# Swapping Antibody Residues Against a Tulasnella DRBM Protein

The target was a DRBM domain-containing protein from Tulasnella sp. JGI-2019a.

Target sequence: MGKGKNGKAYGIIHDECRKRGHTLTKSVVQEGMQHTPTWIIALIVDQEHMYVGSARTKKGAIKEAAIKVAEAFGMVDVNLD

Starting antibody Fv, with heavy (H:) and light (L:) chains each numbered sequentially: VH: QVQLVQSGAEMKKPGASVKVSCKASGYTFLYYAIHWVRQAPGQGLEWMGWILLLVGRTNYAQKFQDWVTMTRDTSINTAYMELRLRSDDTAVYYCARVYGGEDFREKVDWGQGTLVTVSS VL: DIQMTQSPSFLSASVGDRVTITCRASQGVNNKLAWYQQKPGKAPKLLIYAASSLQRGVPSRFGGSGSGTEFTLTISSLQPEDFATYYCQQSLNGIRTFGPGTKVEIK

The two are predicted to dock like this:
Amino acid sequence: MGKGKNGKAYGIIHDECRKRGHTLTKSVVQEGMQHTPTWIIALIVDQEHMYVGSARTKKGAIKEAAIKVAEAFGMVDVNLD
Amino acid sequence: QVQLVQSGAEMKKPGASVKVSCKASGYTFLYYAIHWVRQAPGQGLEWMGWILLLVGRTNYAQKFQDWVTMTRDTSINTAYMELRLRSDDTAVYYCARVYGGEDFREKVDWGQGTLVTVSS
Amino acid sequence: DIQMTQSPSFLSASVGDRVTITCRASQGVNNKLAWYQQKPGKAPKLLIYAASSLQRGVPSRFGGSGSGTEFTLTISSLQPEDFATYYCQQSLNGIRTFGPGTKVEIK
Repeated sequence: MGKGKNGKAYGIIHDECRKRGHTLTKSVVQEGMQHTPTWIIALIVDQEHMYVGSARTKKGAIKEAAIKVAEAFGMVDVNLD
Repeated sequence: QVQLVQSGAEMKKPGASVKVSCKASGYTFLYYAIHWVRQAPGQGLEWMGWILLLVGRTNYAQKFQDWVTMTRDTSINTAYMELRLRSDDTAVYYCARVYGGEDFREKVDWGQGTLVTVSS
Repeated sequence: DIQMTQSPSFLSASVGDRVTITCRASQGVNNKLAWYQQKPGKAPKLLIYAASSLQRGVPSRFGGSGSGTEFTLTISSLQPEDFATYYCQQSLNGIRTFGPGTKVEIK
């Protein structure tokens, strides 16, 4: 469901958060627009730990943030592309 | 190196407000939470709340919900805690950066504390 | 908010003693429990996070255990630098609560 909409990396992290008993929410900090084309997304774990992604697309920003969560989980052998 | 430098001591009367500042350096300010914790003389630690700096979201302990406001000025890497004071609010007020690291290992960096004295 | 208690409030101990401090939560907090050490005039220092995980640089004589509503900090052989006040803190659901503290003094 949300896995496909937000990309593979997000889906993997969403499932891992569930498995480990962590909450995960997403906040759109900046929407890409014509004159400010960059998306900034915060993934928030346990309500207070932010992982920030920045990219020219919404999905790209979500992916960058999700990769940082995966790094925090120590997920060294997981293909997140 | 990470530093959180707080504003100086304050002397206030009941009914006034105090605004304590916490200026951060040595890391990317916006990407982390700032927590505020106080300690009355000879007493225990009391968690007041946090602010997620990038999104501006706050969460306060129920006791402080109607009394405290936490804000930030991103242009000068500074967080603020404003409290409407009562006679029992004399305490040292700390800011702290609290964040998860590798494997969600929690890390905490503390400011030096700010004494706020409330006297009638 | 979740209420926290600690016992004992105060204890007197000698260097080399095994010290045990208990913390209780008014409702289950899973493993979202930390232990802090504080010495007079200083900011608190994180010792244990996630109930049992030792923070980097903290001596192995410190240990944490428990889950849900009851947690224990143990110091296996008390050292002179361990005389301090110890606080538990729960962090479930974005609201944190410190316990009232346990002061450990030299006998």

All structures and binding effects were computed, not measured, and could be mistaken.

## L:N30R

L:Asn30, in CDR-L1, had no stable contact with the target. With L:N30R, predicted binding stayed put. The arginine hydrogen-bonded to the backbone of target Gly21, while H:Phe104 stopped packing against target Ala72, so gain and loss may have cancelled. The starting design remained the running best.

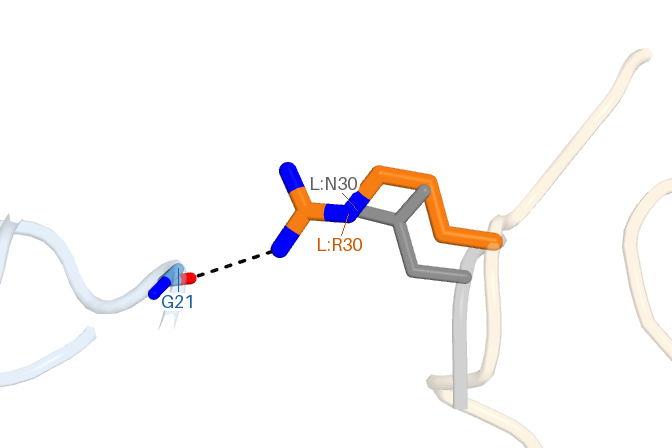
L:N30R beside target Gly21, with the old side chain gray, the new one orange and the target blue. The close-ups each come from a single predicted structure, whose polar contacts are dashed; some don't hold up in repeat predictions, and the text doesn't count them.

## H:G100K

H:Gly100, in CDR-H3, used its backbone to hydrogen-bond with target His49. The H:G100K candidate was predicted to come out ahead and became the running best. The lysine packed against His49 in place of that bond, and H:Phe104 lost its packing with target Tyr51. Lysine's long hydrocarbon stem probably gave the histidine ring a surface that glycine could not offer.

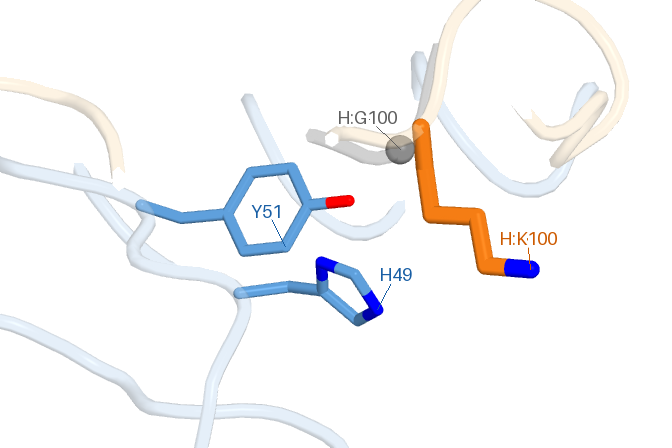
H:G100K with target His49 and Tyr51.

## L:N30R/L:K32R

The swap at L:Asn30 returned alongside one at L:Lys32, which hydrogen-bonded to target His22 and formed a salt bridge with target Asp46. The modelled outcome for target engagement was an improvement, and both swaps were carried forward.

Both arginines bonded to the backbone of target Gly21, and L:Arg32 kept the His22 bond but not the salt bridge. Arginine's branched tip can donate several hydrogen bonds, which plausibly suited this target loop. Since L:N30R alone had been neutral earlier, the gain probably came from L:K32R or from the pairing.

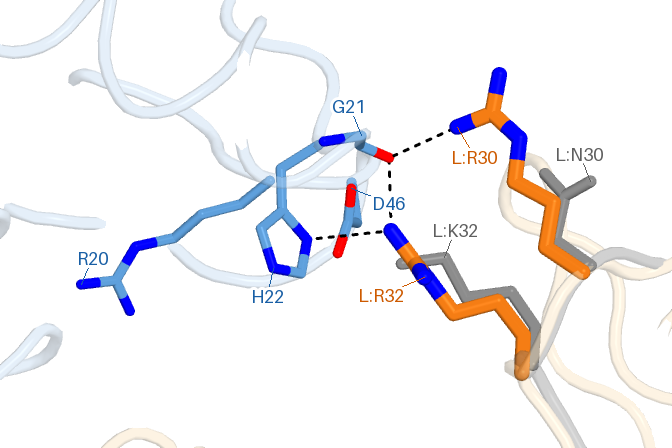
L:N30R/L:K32R with target Arg20, Gly21, His22 and Asp46.

## H:D103Y

H:Asp103, in CDR-H3, shared a backbone-to-backbone hydrogen bond with target Ala72. Given H:D103Y, the candidate was expected to equal the running best and was not kept. Tyrosine preserved the bond and added packing against target Gly74. The useful contact here seemed to be the backbone's, which either residue could supply.

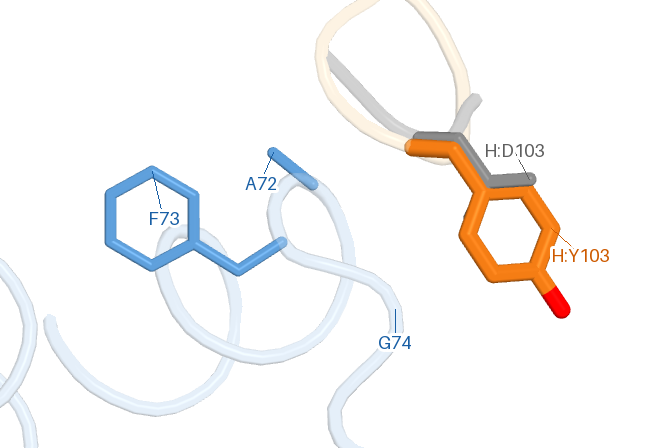
H:D103Y with target Ala72, Phe73 and Gly74.

## H:Y31M/L:R32L

H:Tyr31, in CDR-H1, rested against target Val52, while L:Arg32 bonded to target Gly21 and His22. Predicted affinity after these swaps stood far below that of the running best.

Methionine still packed against Val52, and H:Trp50 gained a hydrogen bond to target Glu48, but leucine made no lasting contact. Losing arginine's hydrogen bonds was the likelier cause, although neither swap was tried alone.

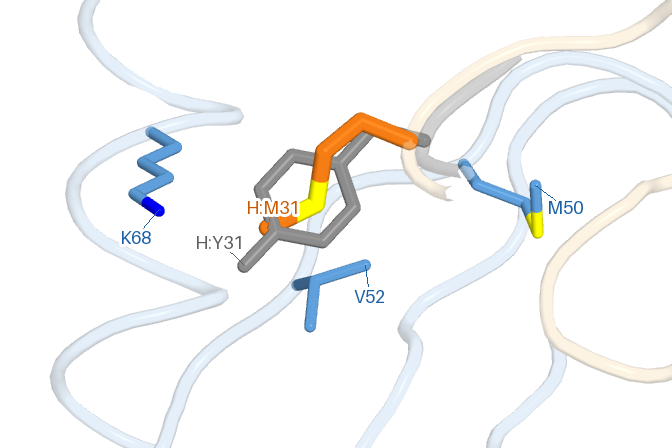
H:Y31M with target Met50, Val52 and Lys68.

## H:R57E/H:V98I

H:Arg57, in CDR-H2, grazed target Ser27 and Ile44, and H:Val98, in CDR-H3, grazed target Glu48 and His49. With both swapped, computed binding held about steady, and the running best was retained. Glutamate made no persistent contact, and isoleucine only brushed His49. Both positions seemed peripheral enough to tolerate these changes, even a charge reversal.

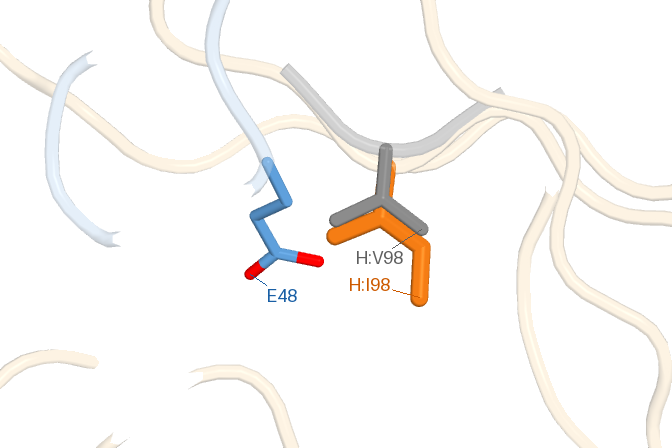
H:V98I with target Glu48.

## H:L53V/H:E102D

H:Leu53, in CDR-H2, lightly touched target Met50, as H:Glu102, in CDR-H3, did target Ala72. If tested, this candidate was expected to come out level with the running best, so it was set aside. The shorter side chains kept the same faint contacts, and H:Trp50 gained a hydrogen bond to target Glu48. Conservative swaps at the rim probably changed too little to matter.

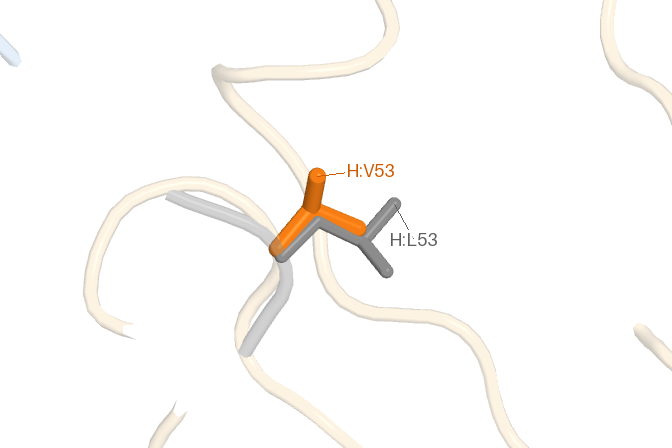
H:L53V, with no target residue near enough to draw.

## L:Q55E

L:Gln55, in CDR-L2, had no regular partner on the target. The predicted outcome of L:Q55E for engagement was essentially no change, and the swap was dropped. Glutamate found no partner either, so its charge presumably had little to act on.

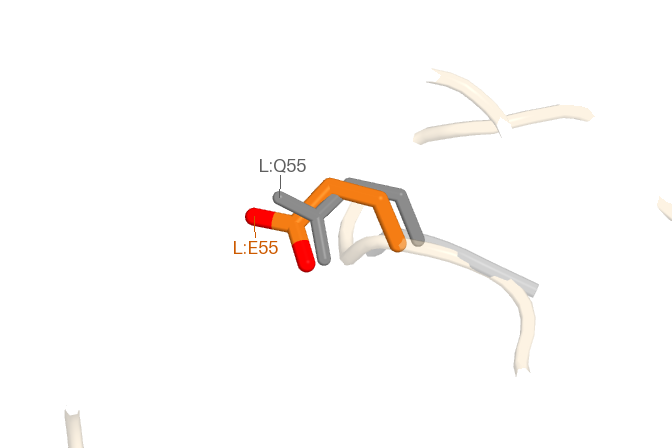
L:Q55E, with no target residue within drawing range.

## H:L52W

H:Leu52, in CDR-H2, nestled against target Ile44, Glu48 and Met50. Given H:L52W, the candidate was expected to fall far short of the running best in binding. The model could not place it reliably on the target, leaving its contacts unknown. Tryptophan's large, rigid rings may not have fitted the space that leucine filled.

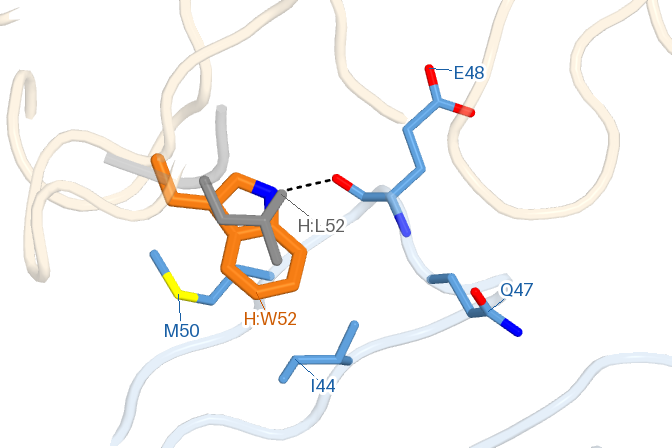
H:L52W with target Ile44, Gln47, Glu48 and Met50.

## H:Y31N/H:L53V/H:V98I

H:Tyr31 lay against target Val52, H:Leu53 skimmed target Met50, and H:Val98 skimmed target Glu48 and His49. Modelled affinity after the three swaps stood above that of the running best, and all three were carried forward.

H:Asn31 only brushed Met50 and Val52, while H:Val53 and H:Ile98 kept faint contact with Met50 and His49, respectively. These contacts did not explain the gain. The latter two swaps had appeared in neutral candidates, but none of the three was isolated, so the credit belonged to the set.

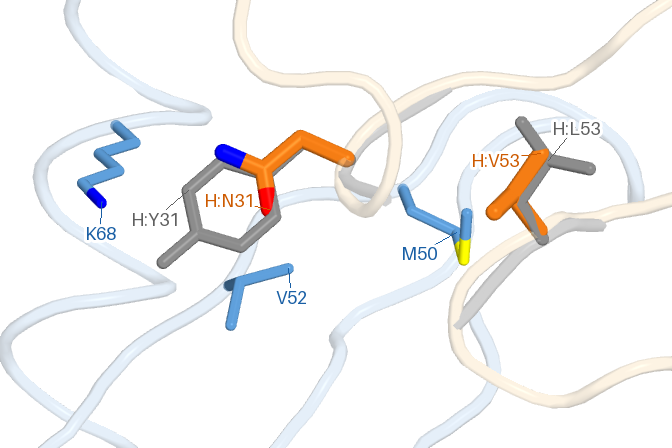
H:Y31N/H:L53V with target Met50, Val52 and Lys68.

## L:G94N

L:Gly94, in CDR-L3, made glancing contact with target Asp46 and Gln47. With L:G94N, predicted binding went down sharply. Asparagine packed against Gln47 and hydrogen-bonded to it, but neighbouring L:Asn93 lost its backbone bond to that residue. Glycine may have allowed a loop shape or close approach worth more than the added contacts.

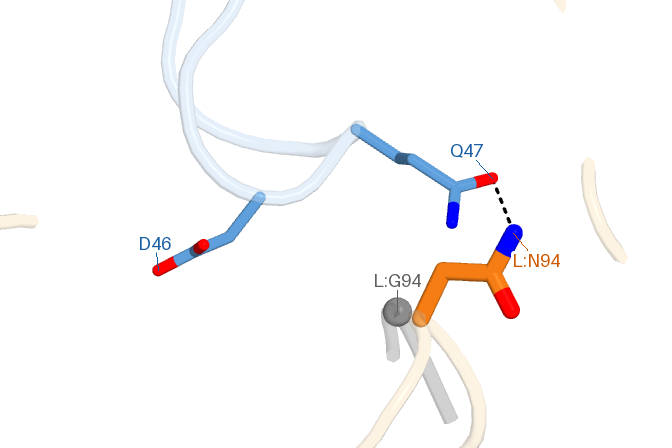
L:G94N with target Asp46 and Gln47.

## H:R57N

H:Arg57 had only a slight hold on target Ser27 and Ile44. The H:R57N candidate was predicted to come out level with the running best and was not adopted. Asparagine made no dependable contact, again suggesting that the arginine contributed little.

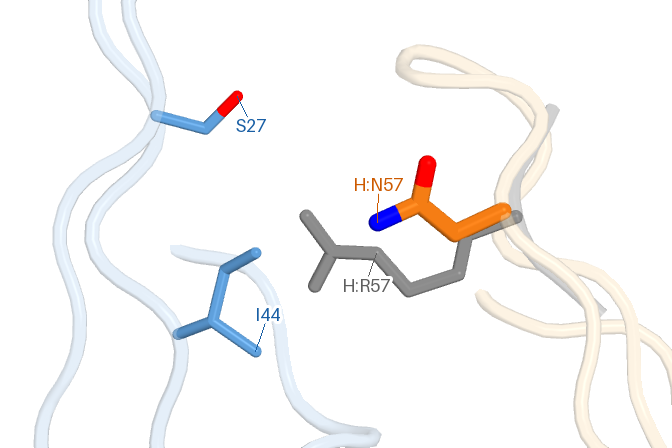
H:R57N with target Ser27 and Ile44.

## H:F104V/L:G94L

H:Phe104, in CDR-H3, packed against target His22, Val45 and Phe73 and shared a backbone hydrogen bond with target Ala72. L:Gly94 grazed target Asp46 and Gln47. The computed outcome of swapping both was a large loss of engagement.

No trustworthy binding arrangement emerged. Valine may have been too short to replace the ring, or leucine may have disturbed the glycine's loop, and the two effects could not be separated.

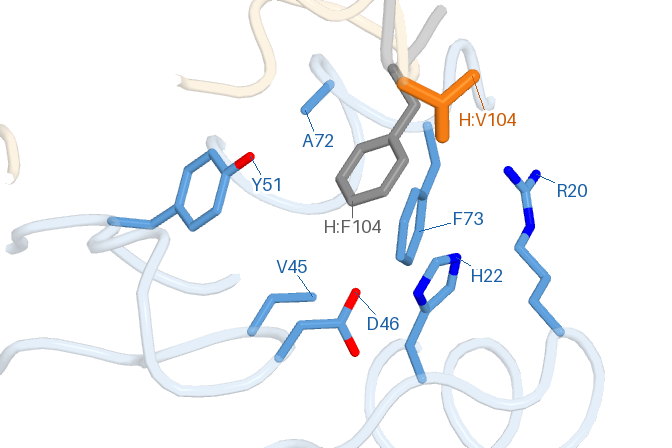
H:F104V laid onto the earlier design's pose, with target residues including His22, Val45, Ala72 and Phe73.

## H:R57N/H:Y99E/L:R32T

H:Arg57 brushed target Ser27 and Ile44, H:Tyr99 in CDR-H3 brushed target His49, and L:Arg32 bonded to target Gly21 and His22. Given these swaps, the candidate was expected to fall short of the running best in binding.

None of the new residues held a contact, and H:Phe104 lost its packing with target Val45. H:Asn31 gained packing against target Val52 and L:Arg30 regained a Gly21 bond that had lapsed, without making up the difference. As with leucine earlier, threonine probably could not replace L:Arg32's long polar reach, though H:Y99E may also have contributed.

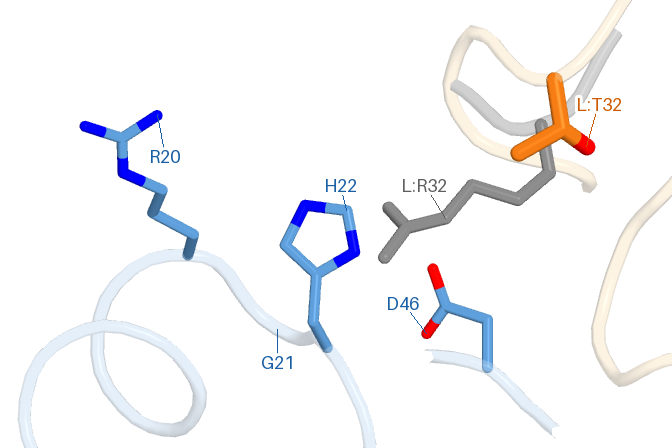
L:R32T with target Arg20, Gly21, His22 and Asp46.

## H:I98Y/L:G94Q

H:Ile98 lightly touched target His49, and L:Gly94 did the same to target Asp46 and Gln47. Predicted affinity after these swaps stood far below that of the running best.

Tyrosine packed against target Glu48 and glutamine against Gln47, but the antibody shifted. H:Asn31, H:Tyr32 and H:Ala33 gained contacts along the target strand from Glu48 to Met50, while H:His35, H:Trp50 and H:Leu52 lost theirs with Glu48. Added bulk at either position may have pushed the antibody out of its favored fit.

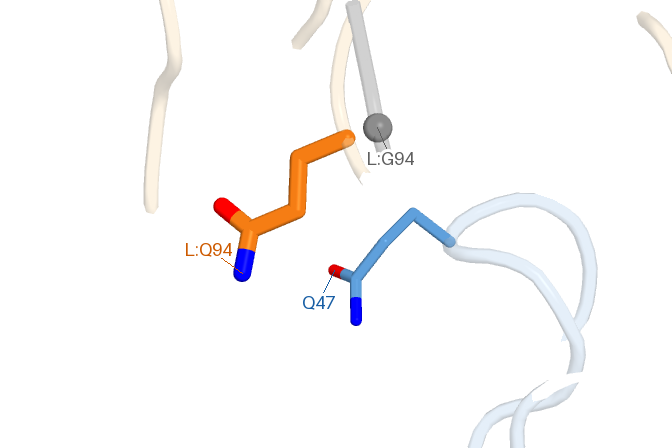
L:G94Q with target Gln47, the old binder laid onto the new pose.

## H:F104E

H:Phe104 sat against target His22, Val45 and Phe73, its backbone bonded to target Ala72. With H:F104E, modelled binding stayed about where it was, and the running best stood.

Glutamate lost the Val45 packing but kept the other contacts, adding a salt bridge to target Arg20 and a hydrogen bond to His22. These polar gains plausibly offset the loss of the ring.

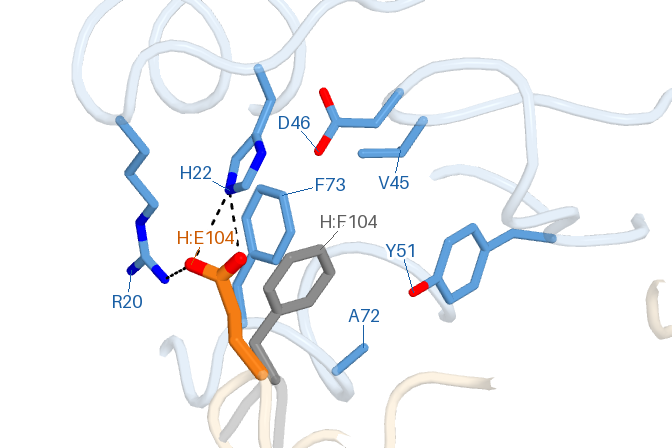
H:F104E with target residues including Arg20, His22, Val45 and Phe73.

## The overall best design

The overall best carried H:Y31N/H:L53V/H:V98I/H:G100K/L:N30R/L:K32R and was predicted to bind far better than the start, with a confidently modelled interface.

Final sequence: VH: QVQLVQSGAEMKKPGASVKVSCKASGYTFLNYAIHWVRQAPGQGLEWMGWILVLVGRTNYAQKFQDWVTMTRDTSINTAYMELRLRSDDTAVYYCARIYKGEDFREKVDWGQGTLVTVSS VL: DIQMTQSPSFLSASVGDRVTITCRASQGVRNRLAWYQQKPGKAPKLLIYAASSLQRGVPSRFGGSGSGTEFTLTISSLQPEDFATYYCQQSLNGIRTFGPGTKVEIK

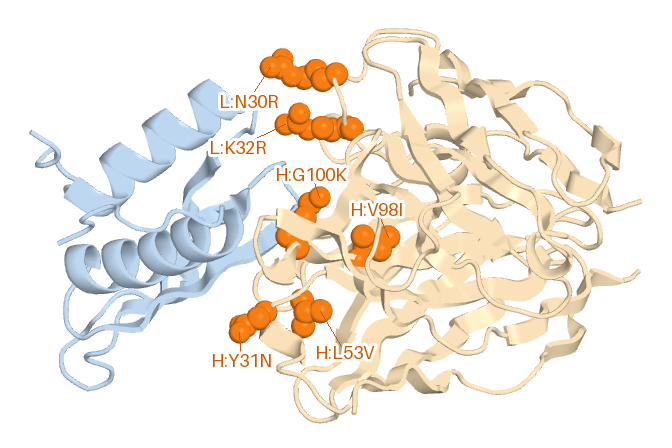
The final complex, with the target pale blue, the binder pale orange and side chains that differ from the start as orange spheres.

## What this target wanted from a binder

The predictions favored keeping target Glu48 surrounded, with a hydrogen bond from H:His35, a salt bridge from L:Arg96 and packing from H:Trp50. Beside them, aliphatic H:Leu52, H:Leu54 and H:Val55 covered the hydrophobic strand surface around target Met50.

They also favored the long side chain of H:Lys100 against target His49, and a long hydrogen-bond donor, L:Arg32, at target Gly21 and His22. The backbones of H:Asp103 and H:Phe104 held target Ala72, and the latter position accepted either phenylalanine or a glutamate that reached target Arg20.

The predictions argued against tryptophan in place of H:Leu52. Every candidate that shortened L:Arg32 also lost ground, as did every one that replaced L:Gly94, next to the backbone bond from L:Asn93 to target Gln47. Peripheral positions such as H:Arg57 and L:Gln55 tolerated the swaps tried but offered no predicted gain.